Substitutions in a helical minibinder against an Asgard nucleotidyltransferase domain

The target was a polymerase beta nucleotidyltransferase domain-containing protein from the Asgard archaea, possibly one domain of a longer chain. All structures and binding effects described here were computed, and none was measured.

Target sequence: MERKLLERLKKDFSKLAKDPEVLAILLYGSHARGEASSRSDIDICIVAPKTKDQVELLRKAWREVGGKYDLWLFEELPLYIQAEIIDTHKVVYCKDLPELFEYFYPYRKRIAEFRYRQKMALGDGLDS

Starting design: QIEKEFKKLFRILVKIMMLLARIRKLISKDDGDDDGNKEIIIELIKRFFRKLKQLPKAMKRIEKYIKKEEKKKQ

Backbone model:
């Protein structure tokens, strides 16, 4: 079932994937985790770190794939959602996997620091 | 379990906040160019209201769990 969704996404995003500003198009959320119901939003993250105009890229994506997906740019998302994406995504399209890993690396460090501070603030003994 | 239901509720709230932030960004960037910006803003407002309507359903699921746990203690 998730394989058929992923194949459909690859077809729907094929034009957007040709945009030179797009590094990756990722499925995340309940569908990526295998927890989706028929009512679940289909959460799509567009990774375009070098875009000159985020609004224009979003407008282009909207016109190409319509309103049937929940479309977000990675950099406009709060760290909580960015962490979910990094941890659980399925790749719809990626121009260059090494470049995507390099792009995610500083976020992984930031997320690890945030999780450590959160753990220390709660005084939780899981590390012990 | 209850933690899973609270994660779903929190995610709805986060998405509501993200929709508001994007709407604010698009409005502040509207410098008279309306060749698609207004259409996106309207759709985002519609999604904001739709997401708001999901809050009572998520809260009801948590309420049902709490009542179920209270009966177990009786």
């Amino acid at each position: 079932m998730e394989r058929k969704l992923l194949e459909r996404l690859k077809k729907d995003f094929s034009k957007l994937a040709k945009d030179p500003e797009v590094l990756a198009i990722l499925l995340y959320g309940s569908h990526a985790r295998g927890e989706a119901s028929s009512r679940s939003d289909i959460d799509i993250c567009i990774v375009a770190p070098k875009t000159k105009d985020q609004v224009e890229l979003l407008r282009k994506a909207w016109r190409e794939v319509g309103g049937k997906y929940d479309l977000w740019l990675f950099e406009e998302l709060p760290l909580y959602i960015q962490a979910e994406i990094i941890d659980t995504h399925k790749v719809v399209y990626c121009k260059d996997l090494p470049e995507l890993f390099e792009y995610f690396y500083p976020y992984r460090k930031r997320i690890a620091e945030f999780r450590y501070r959160q753990k220390m603030a709660l005084g939780d003994g899981l590390d012990s | 379990q209850i933690e899973k239901e609270f994660k779903k509720l929190f995610r709805i709230l986060v998405k509501i906040m993200m929709l508001l932030a994007r709407i604010r960004k698009l409005i502040s960037k509207d410098d008279g160019d309306d060749d698609g910006n207004k259409e996106i803003i309207i759709e985002l407002i519609k999604r904001f209201f739709r997401k708001l309507k999901q809050l009572p359903k998520a809260m009801k699921r948590i309420e049902k769990y709490i009542k179920k746990e209270e009966k177990k203690k009786q």

The starting design, the first lead, had 74 residues and rested two helices on the target. Along helix 1, Phe10, Val14 and Met18 covered a hydrophobic patch formed by the target's Trp72, Leu77, Pro78, Tyr80 and Ile81, while Arg11, Lys15, Arg22 and Lys29 paired with acidic side chains. Helix 2 lay against the target's Arg59 and Trp62, and its Arg47, Arg50 and Lys51 reached the target's Asp70 and Asp41. Each mutant was made from the current lead and compared with it.

Mutant 1. Phe10Tyr/Leu26Ile/Lys29Glu/Leu44Gly made no appreciable difference in the calculation, and the starting design remained the lead. In helix 1, Tyr10 and Ile26 preserved the packing on the target's Tyr80 and Val55, respectively. Position 44 had no steady contact before or after. Reversing the charge at position 29 removed the salt bridge to the target's Asp53, and Arg47 lost its bridge to Asp70. The contacts do not explain why these losses were tolerated.

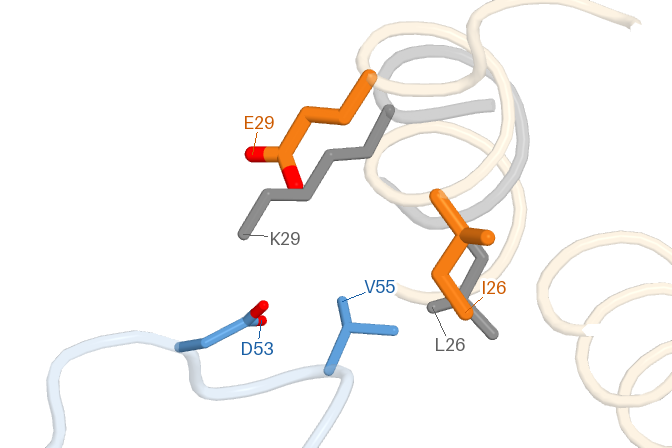
Lys29Glu and Leu26Ile beside the target's Asp53 and Val55, with old side chains in gray, new ones in orange and target residues in blue. Throughout, dashed lines are the polar contacts of just the one model drawn; only those that persist from model to model count as bonds in the text.

Mutant 2. Met18Trp was disfavored by the calculation. Methionine had fitted against the target's Trp72, Leu77 and Pro78, whereas the mutant could not be placed with confidence. A rigid indole may be too bulky for a site that a flexible chain can follow.

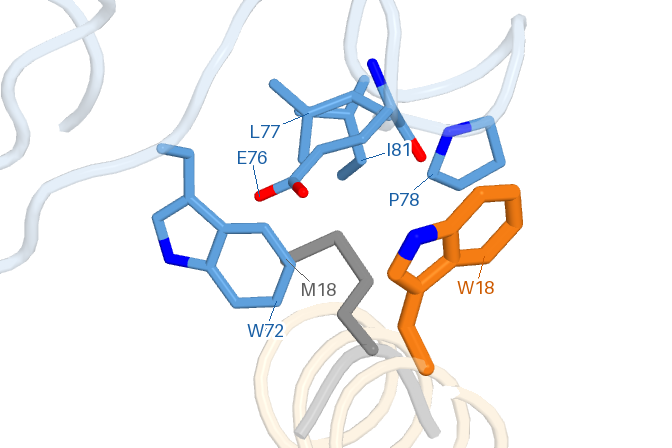
Met18Trp with the target's Trp72, Leu77, Pro78 and Ile81.

Mutant 3. The calculation disfavored Lys15Arg/Leu19Phe/Arg47Gln, and the binding mode became uncertain. In the lead, Lys15 paired with the target's Asp43 and Asp70, and Leu19 touched Trp72. Binder Arg47 lay on the target's Trp62, bridged to Asp70 and hydrogen-bonded to the backbone of Gly67 and Tyr69. A shorter, neutral glutamine could hardly do all this, although the other substitutions may also have contributed.

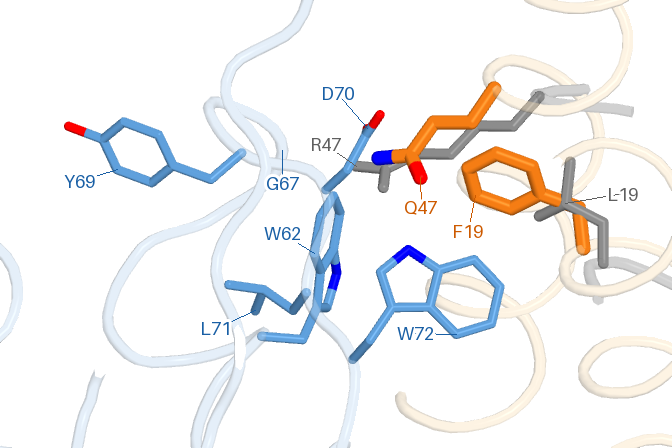
Arg47Gln and Leu19Phe near the target's Trp62, Gly67, Tyr69, Asp70 and Trp72.

Mutant 4. Lys29Arg was favored by the calculation and became the current lead. Like lysine, arginine formed a salt bridge with the target's Asp53 and packed on Val55. It also came close to the like charge of the target's Arg59, while binder Lys25 and Leu26 lost their contacts with Gln54 and Val55. The broader guanidinium group may suit this site, but the contacts alone do not account for the gain.

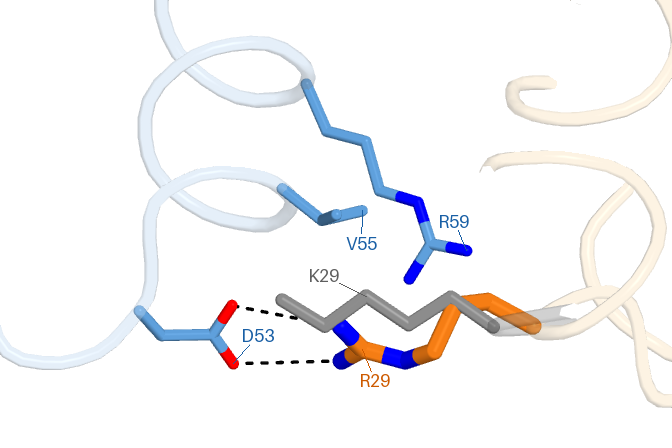
Lys29Arg with the target's Asp53, Val55 and Arg59, the old binder laid onto the new pose.

Mutant 5. Arg22Leu/Gly36Ile/Lys51Tyr was favored, and all three substitutions were carried forward. Leu22 kept the packing on the target's Leu58 and Trp72 while giving up a salt bridge to Glu76 and a hydrogen bond to the Leu71 backbone. In helix 2, Ile36 made new contacts with the target's Arg59, Trp62 and Arg63, and Tyr51 replaced a salt bridge to Asp41 with a hydrogen bond. Binder Lys15 now paired with Asp41 as well. Added nonpolar contact plausibly outweighed the lost charge pairs, though no single substitution can be credited.

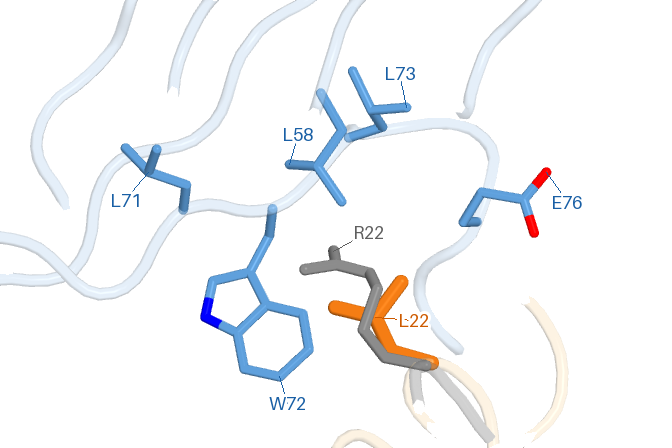
Arg22Leu among the target's Leu58, Leu71, Trp72 and Glu76.

Mutant 6. Val14Ile/Met18Phe/Leu22Phe/Tyr51His was strongly disfavored. Ile14 reached more of the target's hydrophobic patch, but Phe18 lost Ile81 and met Glu76, and Phe22 shifted from Trp72 to Trp62. His51 only grazed the target's Asp41 and Asp70. As with Met18Trp, aromatic bulk in the middle of helix 1 may have disturbed a close fit.

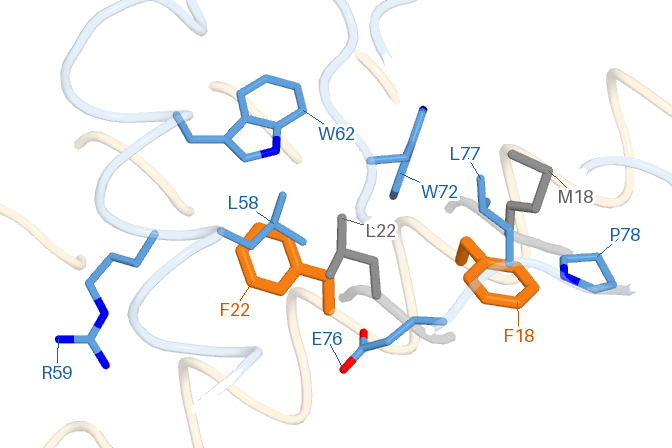
Met18Phe and Leu22Phe with the target's Leu58, Trp62, Trp72, Glu76, Leu77 and Pro78.

Mutant 7. For Leu19Val/Ile40Gln/Arg50Lys/Tyr51Lys, the calculation was strongly unfavorable. Val19 still touched the target's Trp72, and both new lysines paired with Asp41, though Lys15 no longer did. Gln40 retained the target's Trp62 but lost Arg59, as did the neighboring Ile36. A polar amide may be a poor replacement for isoleucine against an indole ring and the aliphatic stem of an arginine.

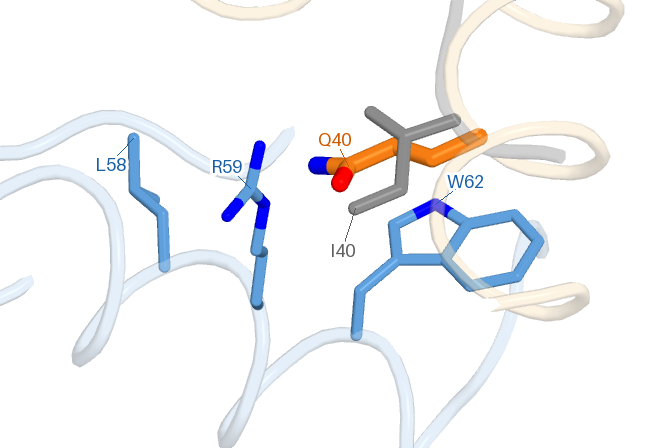
Ile40Gln beside the target's Leu58, Arg59 and Trp62.

Mutant 8. Lys25Asn/Arg29Asp/Ile40Trp/Tyr51Thr was also disfavored by a wide margin. Asn25 lacked the lysine's bonds to the target's Gln54 and Glu76, Asp29 abandoned Asp53, and Thr51 fell short of Asp41. Trp40 extended to the target's Leu58, but binder Leu22 lost that same contact, suggesting that the indole displaced existing packing. Because an acid at position 29 had been tolerated in mutant 1, that charge reversal alone was an unlikely explanation.

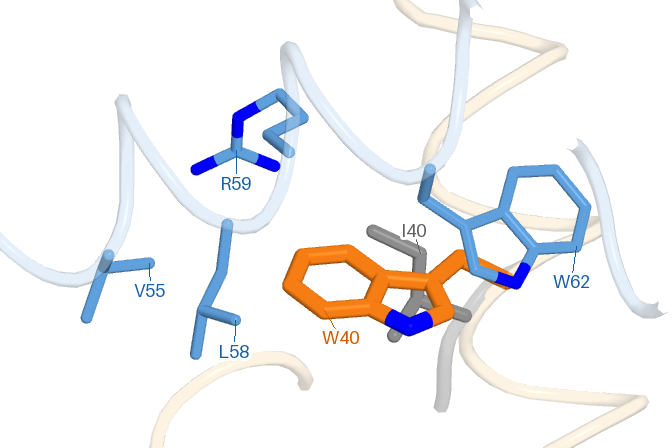
Ile40Trp with the target's Val55, Leu58, Arg59 and Trp62.

Mutant 9. The calculation favored Phe10Thr/Val14Leu/Tyr51Lys/Met59Leu, which became the current lead. The small Thr10 still packed on the target's Tyr80, and Leu14 spanned Tyr80 and Ile81, where valine had reached only Ile81. Lys51 restored a salt bridge to the target's Asp41 as Arg50 lost its own. Binder Leu59 made no steady contact. Better coverage of the hydrophobic patch and the restored charge were both plausible contributors.

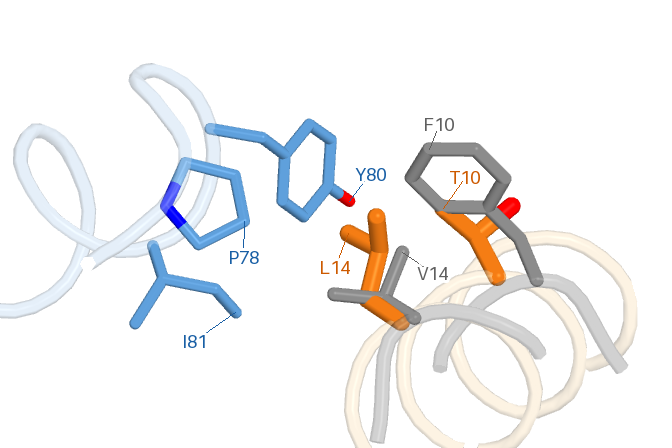
Val14Leu and Phe10Thr against the target's Pro78, Tyr80 and Ile81.

Mutant 10. Leu14Ser/Glu43Asp/Lys51Tyr was heavily disfavored. Ser14 hydrogen-bonded to the target's Tyr80 but left Ile81, and nearby Thr10 and Arg11 lost their hold on Tyr80 and Glu84. In helix 2, the binder's Asp43 stayed on the target's Trp62, while Tyr51 hydrogen-bonded to Asp41 and Asp70. The new hydrogen bonds apparently did not compensate for the lost packing and charge pairs.

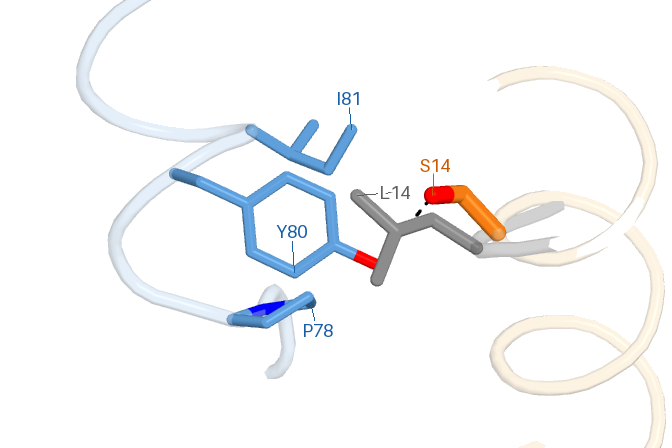
Leu14Ser with the target's Pro78, Tyr80 and Ile81.

Mutant 11. Arg11Tyr/Leu14Phe/Asp34Glu/Lys51Arg was disfavored by the calculation. Tyr11 hydrogen-bonded to the target's Asp43 and touched Ile81, but gave up the salt bridge to Glu84. Phe14 added contact with the target's Pro78, and Arg51 kept the bridge to Asp41. In the binder's loop, Glu34 failed to reproduce the aspartate's pairing with the target's Arg63, and Lys15 also lost Asp41 and Trp72. These losses may have outweighed the extra aromatic packing.

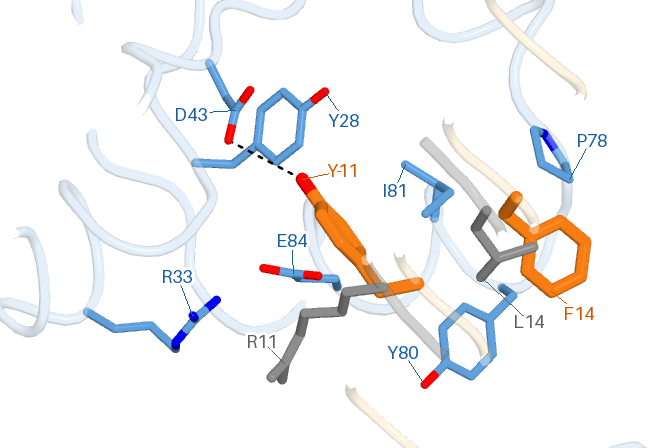
Arg11Tyr and Leu14Phe near the target's Arg33, Asp43, Pro78, Tyr80, Ile81 and Glu84.

Mutant 12. Asp33Gly/Lys51Tyr/Glu69Lys was disfavored relative to the current lead. Binder positions 33 and 69 had no steady target contact in either form. Tyr51 exchanged the salt bridge to the target's Asp41 for a hydrogen bond, and Lys15 lost Asp41 and Trp72, although Arg50 regained Asp41. This suggested a preference for lysine at position 51 in this background, but tyrosine had been part of the favored mutant 5, and indirect effects of the other substitutions could not be excluded.

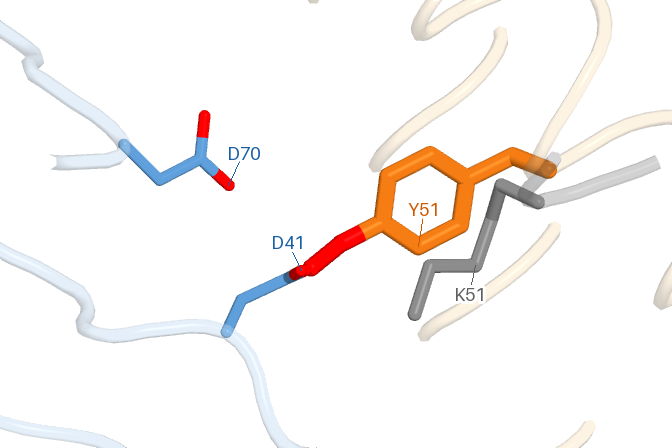
Lys51Tyr beside the target's Asp41 and Asp70.

Mutant 13. The calculation strongly disfavored Arg11Lys/Leu14Phe/Ile40Thr/Lys51Tyr. Lys11 kept the bridge to the target's Glu84, and Tyr51 lay against Asp41 and Asp70. However, Phe14 moved from the target's Tyr80 and Ile81 to Pro78, which binder Met18 ceased to touch, and Thr40 only brushed Arg59 and Trp62. Weaker hydrophobic packing on both helices was a likely cause.

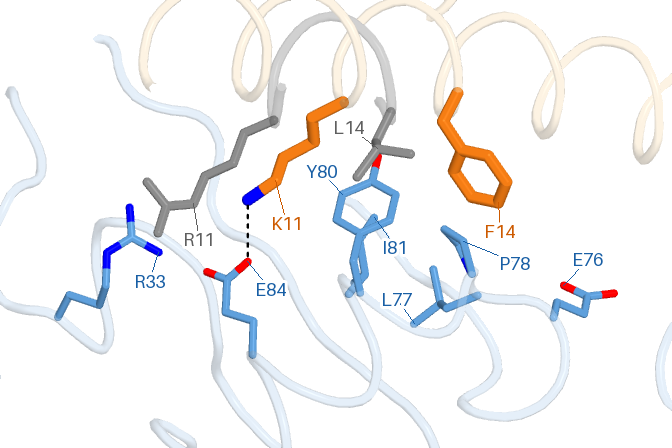
Arg11Lys and Leu14Phe with the target's Arg33, Pro78, Tyr80, Ile81 and Glu84.

Mutant 14. Leu14Gly/Met18Ala/Lys25Arg/Glu43Asp was sharply disfavored. Gly14 scarcely met the target, and Ala18 retained Trp72 but lost Leu77, Pro78 and Ile81. Arg25 kept the bridge to the target's Glu76 without the hydrogen bond to Gln54, and the binder's Asp43 remained on Trp62. The truncations left much of the hydrophobic patch uncovered, and glycine, with its low helix propensity, may also have loosened helix 1.

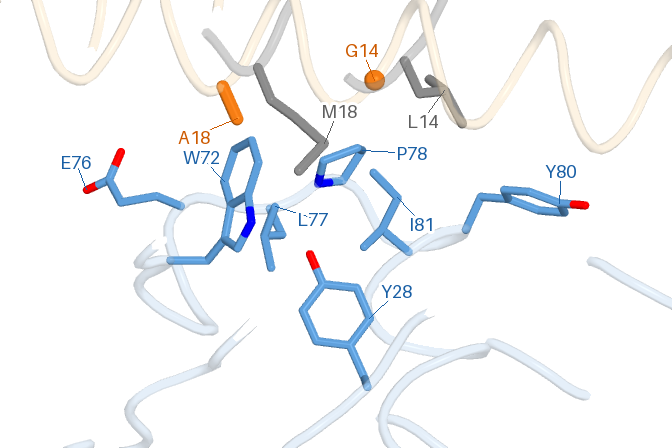
Met18Ala and Leu14Gly facing the target's Trp72, Leu77, Pro78, Tyr80 and Ile81.

Mutant 15. With Lys15Arg/Leu22Met/Leu44Glu/Lys51Gln, the calculation again turned strongly against the mutant. Met22 preserved the packing on the target's Leu58 and Trp72. Arg15 still paired with the target's Asp43 and Asp70 but lost Asp41 and Trp72, and Gln51 hardly reached Asp41. Glu44 placed a negative charge beside the target's Asp70. Removing a cation and adding an anion probably spoiled the match with this acidic cluster.

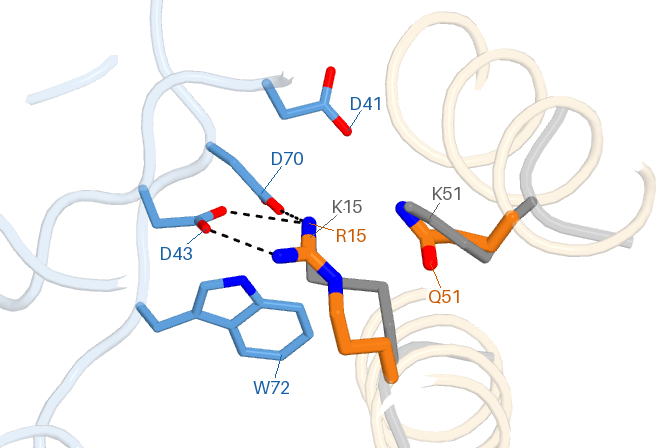
Lys15Arg and Lys51Gln with the target's Asp41, Asp43, Asp70 and Trp72.

Mutant 16. Leu26Tyr was strongly disfavored, and no reliable binding mode was found. Leu26 had made only glancing contact with the target's Val55, and isoleucine had been tolerated here in mutant 1. The site may lack room for an aromatic ring, or the leucine may support the binder's own fold. A lightly engaged position was therefore not necessarily free to vary.

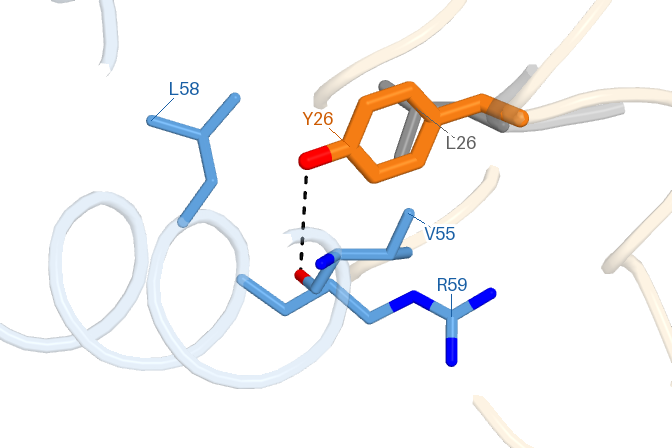
Leu26Tyr near the target's Val55, Leu58 and Arg59.

Mutant 17. Leu14Ser/Lys15Met/Glu43Asp was disfavored by a large margin. Ser14 made little contact beyond a brush with the target's Tyr80, and the binder's Asp43 again stayed on Trp62. Met15 packed on the target's Trp72 and Ile81, but an uncharged thioether could not replace the salt bridges to Asp41, Asp43 and Asp70. Helix 1 thus gave up both charge pairing and the leucine's packing, and either loss could have mattered.

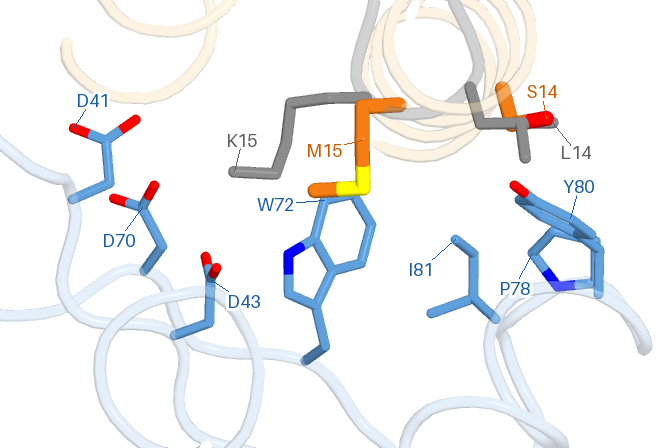
Lys15Met and Leu14Ser with the target's Asp41, Asp43, Asp70, Trp72, Tyr80 and Ile81.

Mutant 18. The calculation weighed heavily against Leu22Ile/Leu44Phe/Lys51Trp. The β-branched Ile22 kept the target's Trp72 but lost Leu58, and Phe44, like leucine, only skimmed Trp62. Trp51 packed on the target's Asp70 and Trp72 and hydrogen-bonded to Asp41, which lost its salt bridges to binder positions 15 and 51 while gaining Arg50. Added aromatic surface seemed a poor exchange for the original fit.

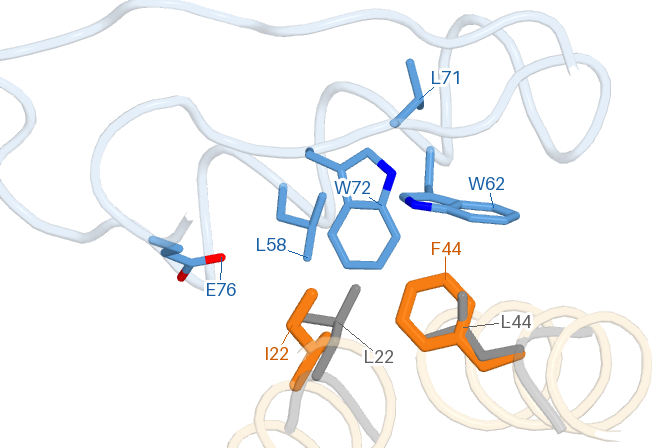
Leu22Ile and Leu44Phe with the target's Leu58, Trp62 and Trp72.

Mutant 19. Leu26Val/Asp34Glu/Arg47Tyr was strongly disfavored. Val26 remained marginal, and Glu34 once more failed to pair with the target's Arg63. Tyr47 packed on the target's Trp62 and hydrogen-bonded to Asp70, but lacked the arginine's salt bridge and its bonds to the backbone of Gly67 and Tyr69. Binder Thr10 and Leu14 also lost the target's Tyr80, suggesting a wider shift in the pose.

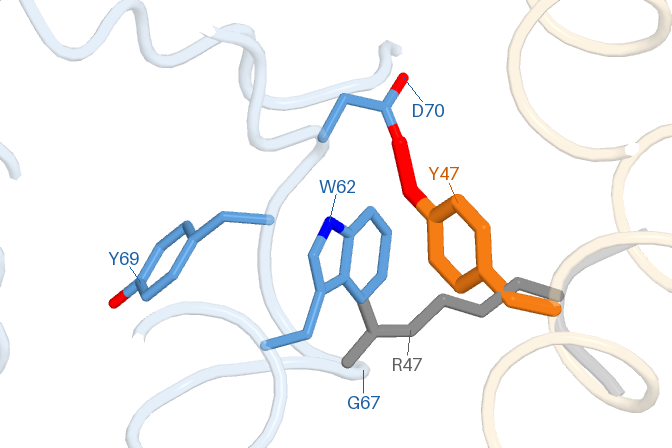
Arg47Tyr with the target's Trp62, Gly67, Tyr69 and Asp70, the old binder laid onto the new pose.

The best design overall was mutant 9, which carried Phe10Thr/Val14Leu/Arg22Leu/Lys29Arg/Gly36Ile/Met59Leu relative to the start, with position 51 returned to lysine. The calculation strongly favored it over the starting design, and its interface was predicted with confidence.

Final design: QIEKEFKKLTRILLKIMMLLALIRKLISRDDGDDDINKEIIIELIKRFFRKLKQLPKALKRIEKYIKKEEKKKQ

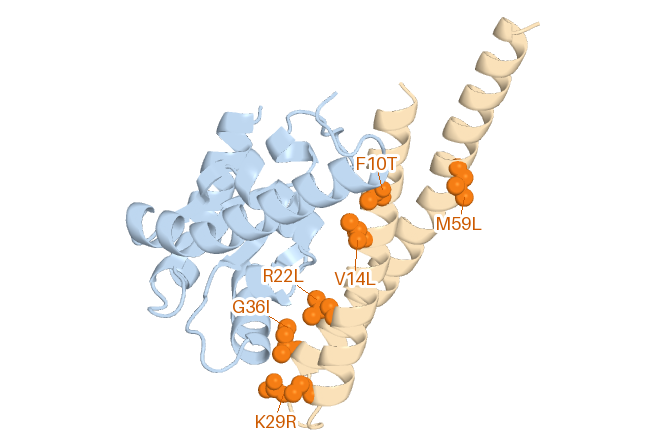
The whole final complex, with the target in pale blue, the binder in pale orange and the side chains that differ from the start as orange spheres.

For this target, the predictions favored medium-sized aliphatic side chains at the center of the interface. On helix 1, Leu14, Met18, Leu19 and Leu22 covered the target's Leu58, Trp72, Leu77, Pro78, Tyr80 and Ile81. On helix 2, Ile36 and Ile40 lay along the target's Arg59, Trp62 and Arg63. Around this core, the favored design placed long cations at the target's acids: Lys15, Arg47 and Lys51 at the Asp41, Asp43 and Asp70 cluster, Arg11 at Glu84, Lys25 at Glu76 and Arg29 at Asp53. Binder Arg47 also bonded to the target's backbone, and Asp34 paired with the target's Arg63.

The predictions argued most directly against tryptophan at binder position 18 and tyrosine at 26, each tested alone. Less certainly, because substitutions came in groups, they advised against small or polar residues at 14 and 40, truncation at 18, aromatic rings at 14, 22 and 40, loss of positive charge at 15 or 47, and a new acid beside the target's Asp70.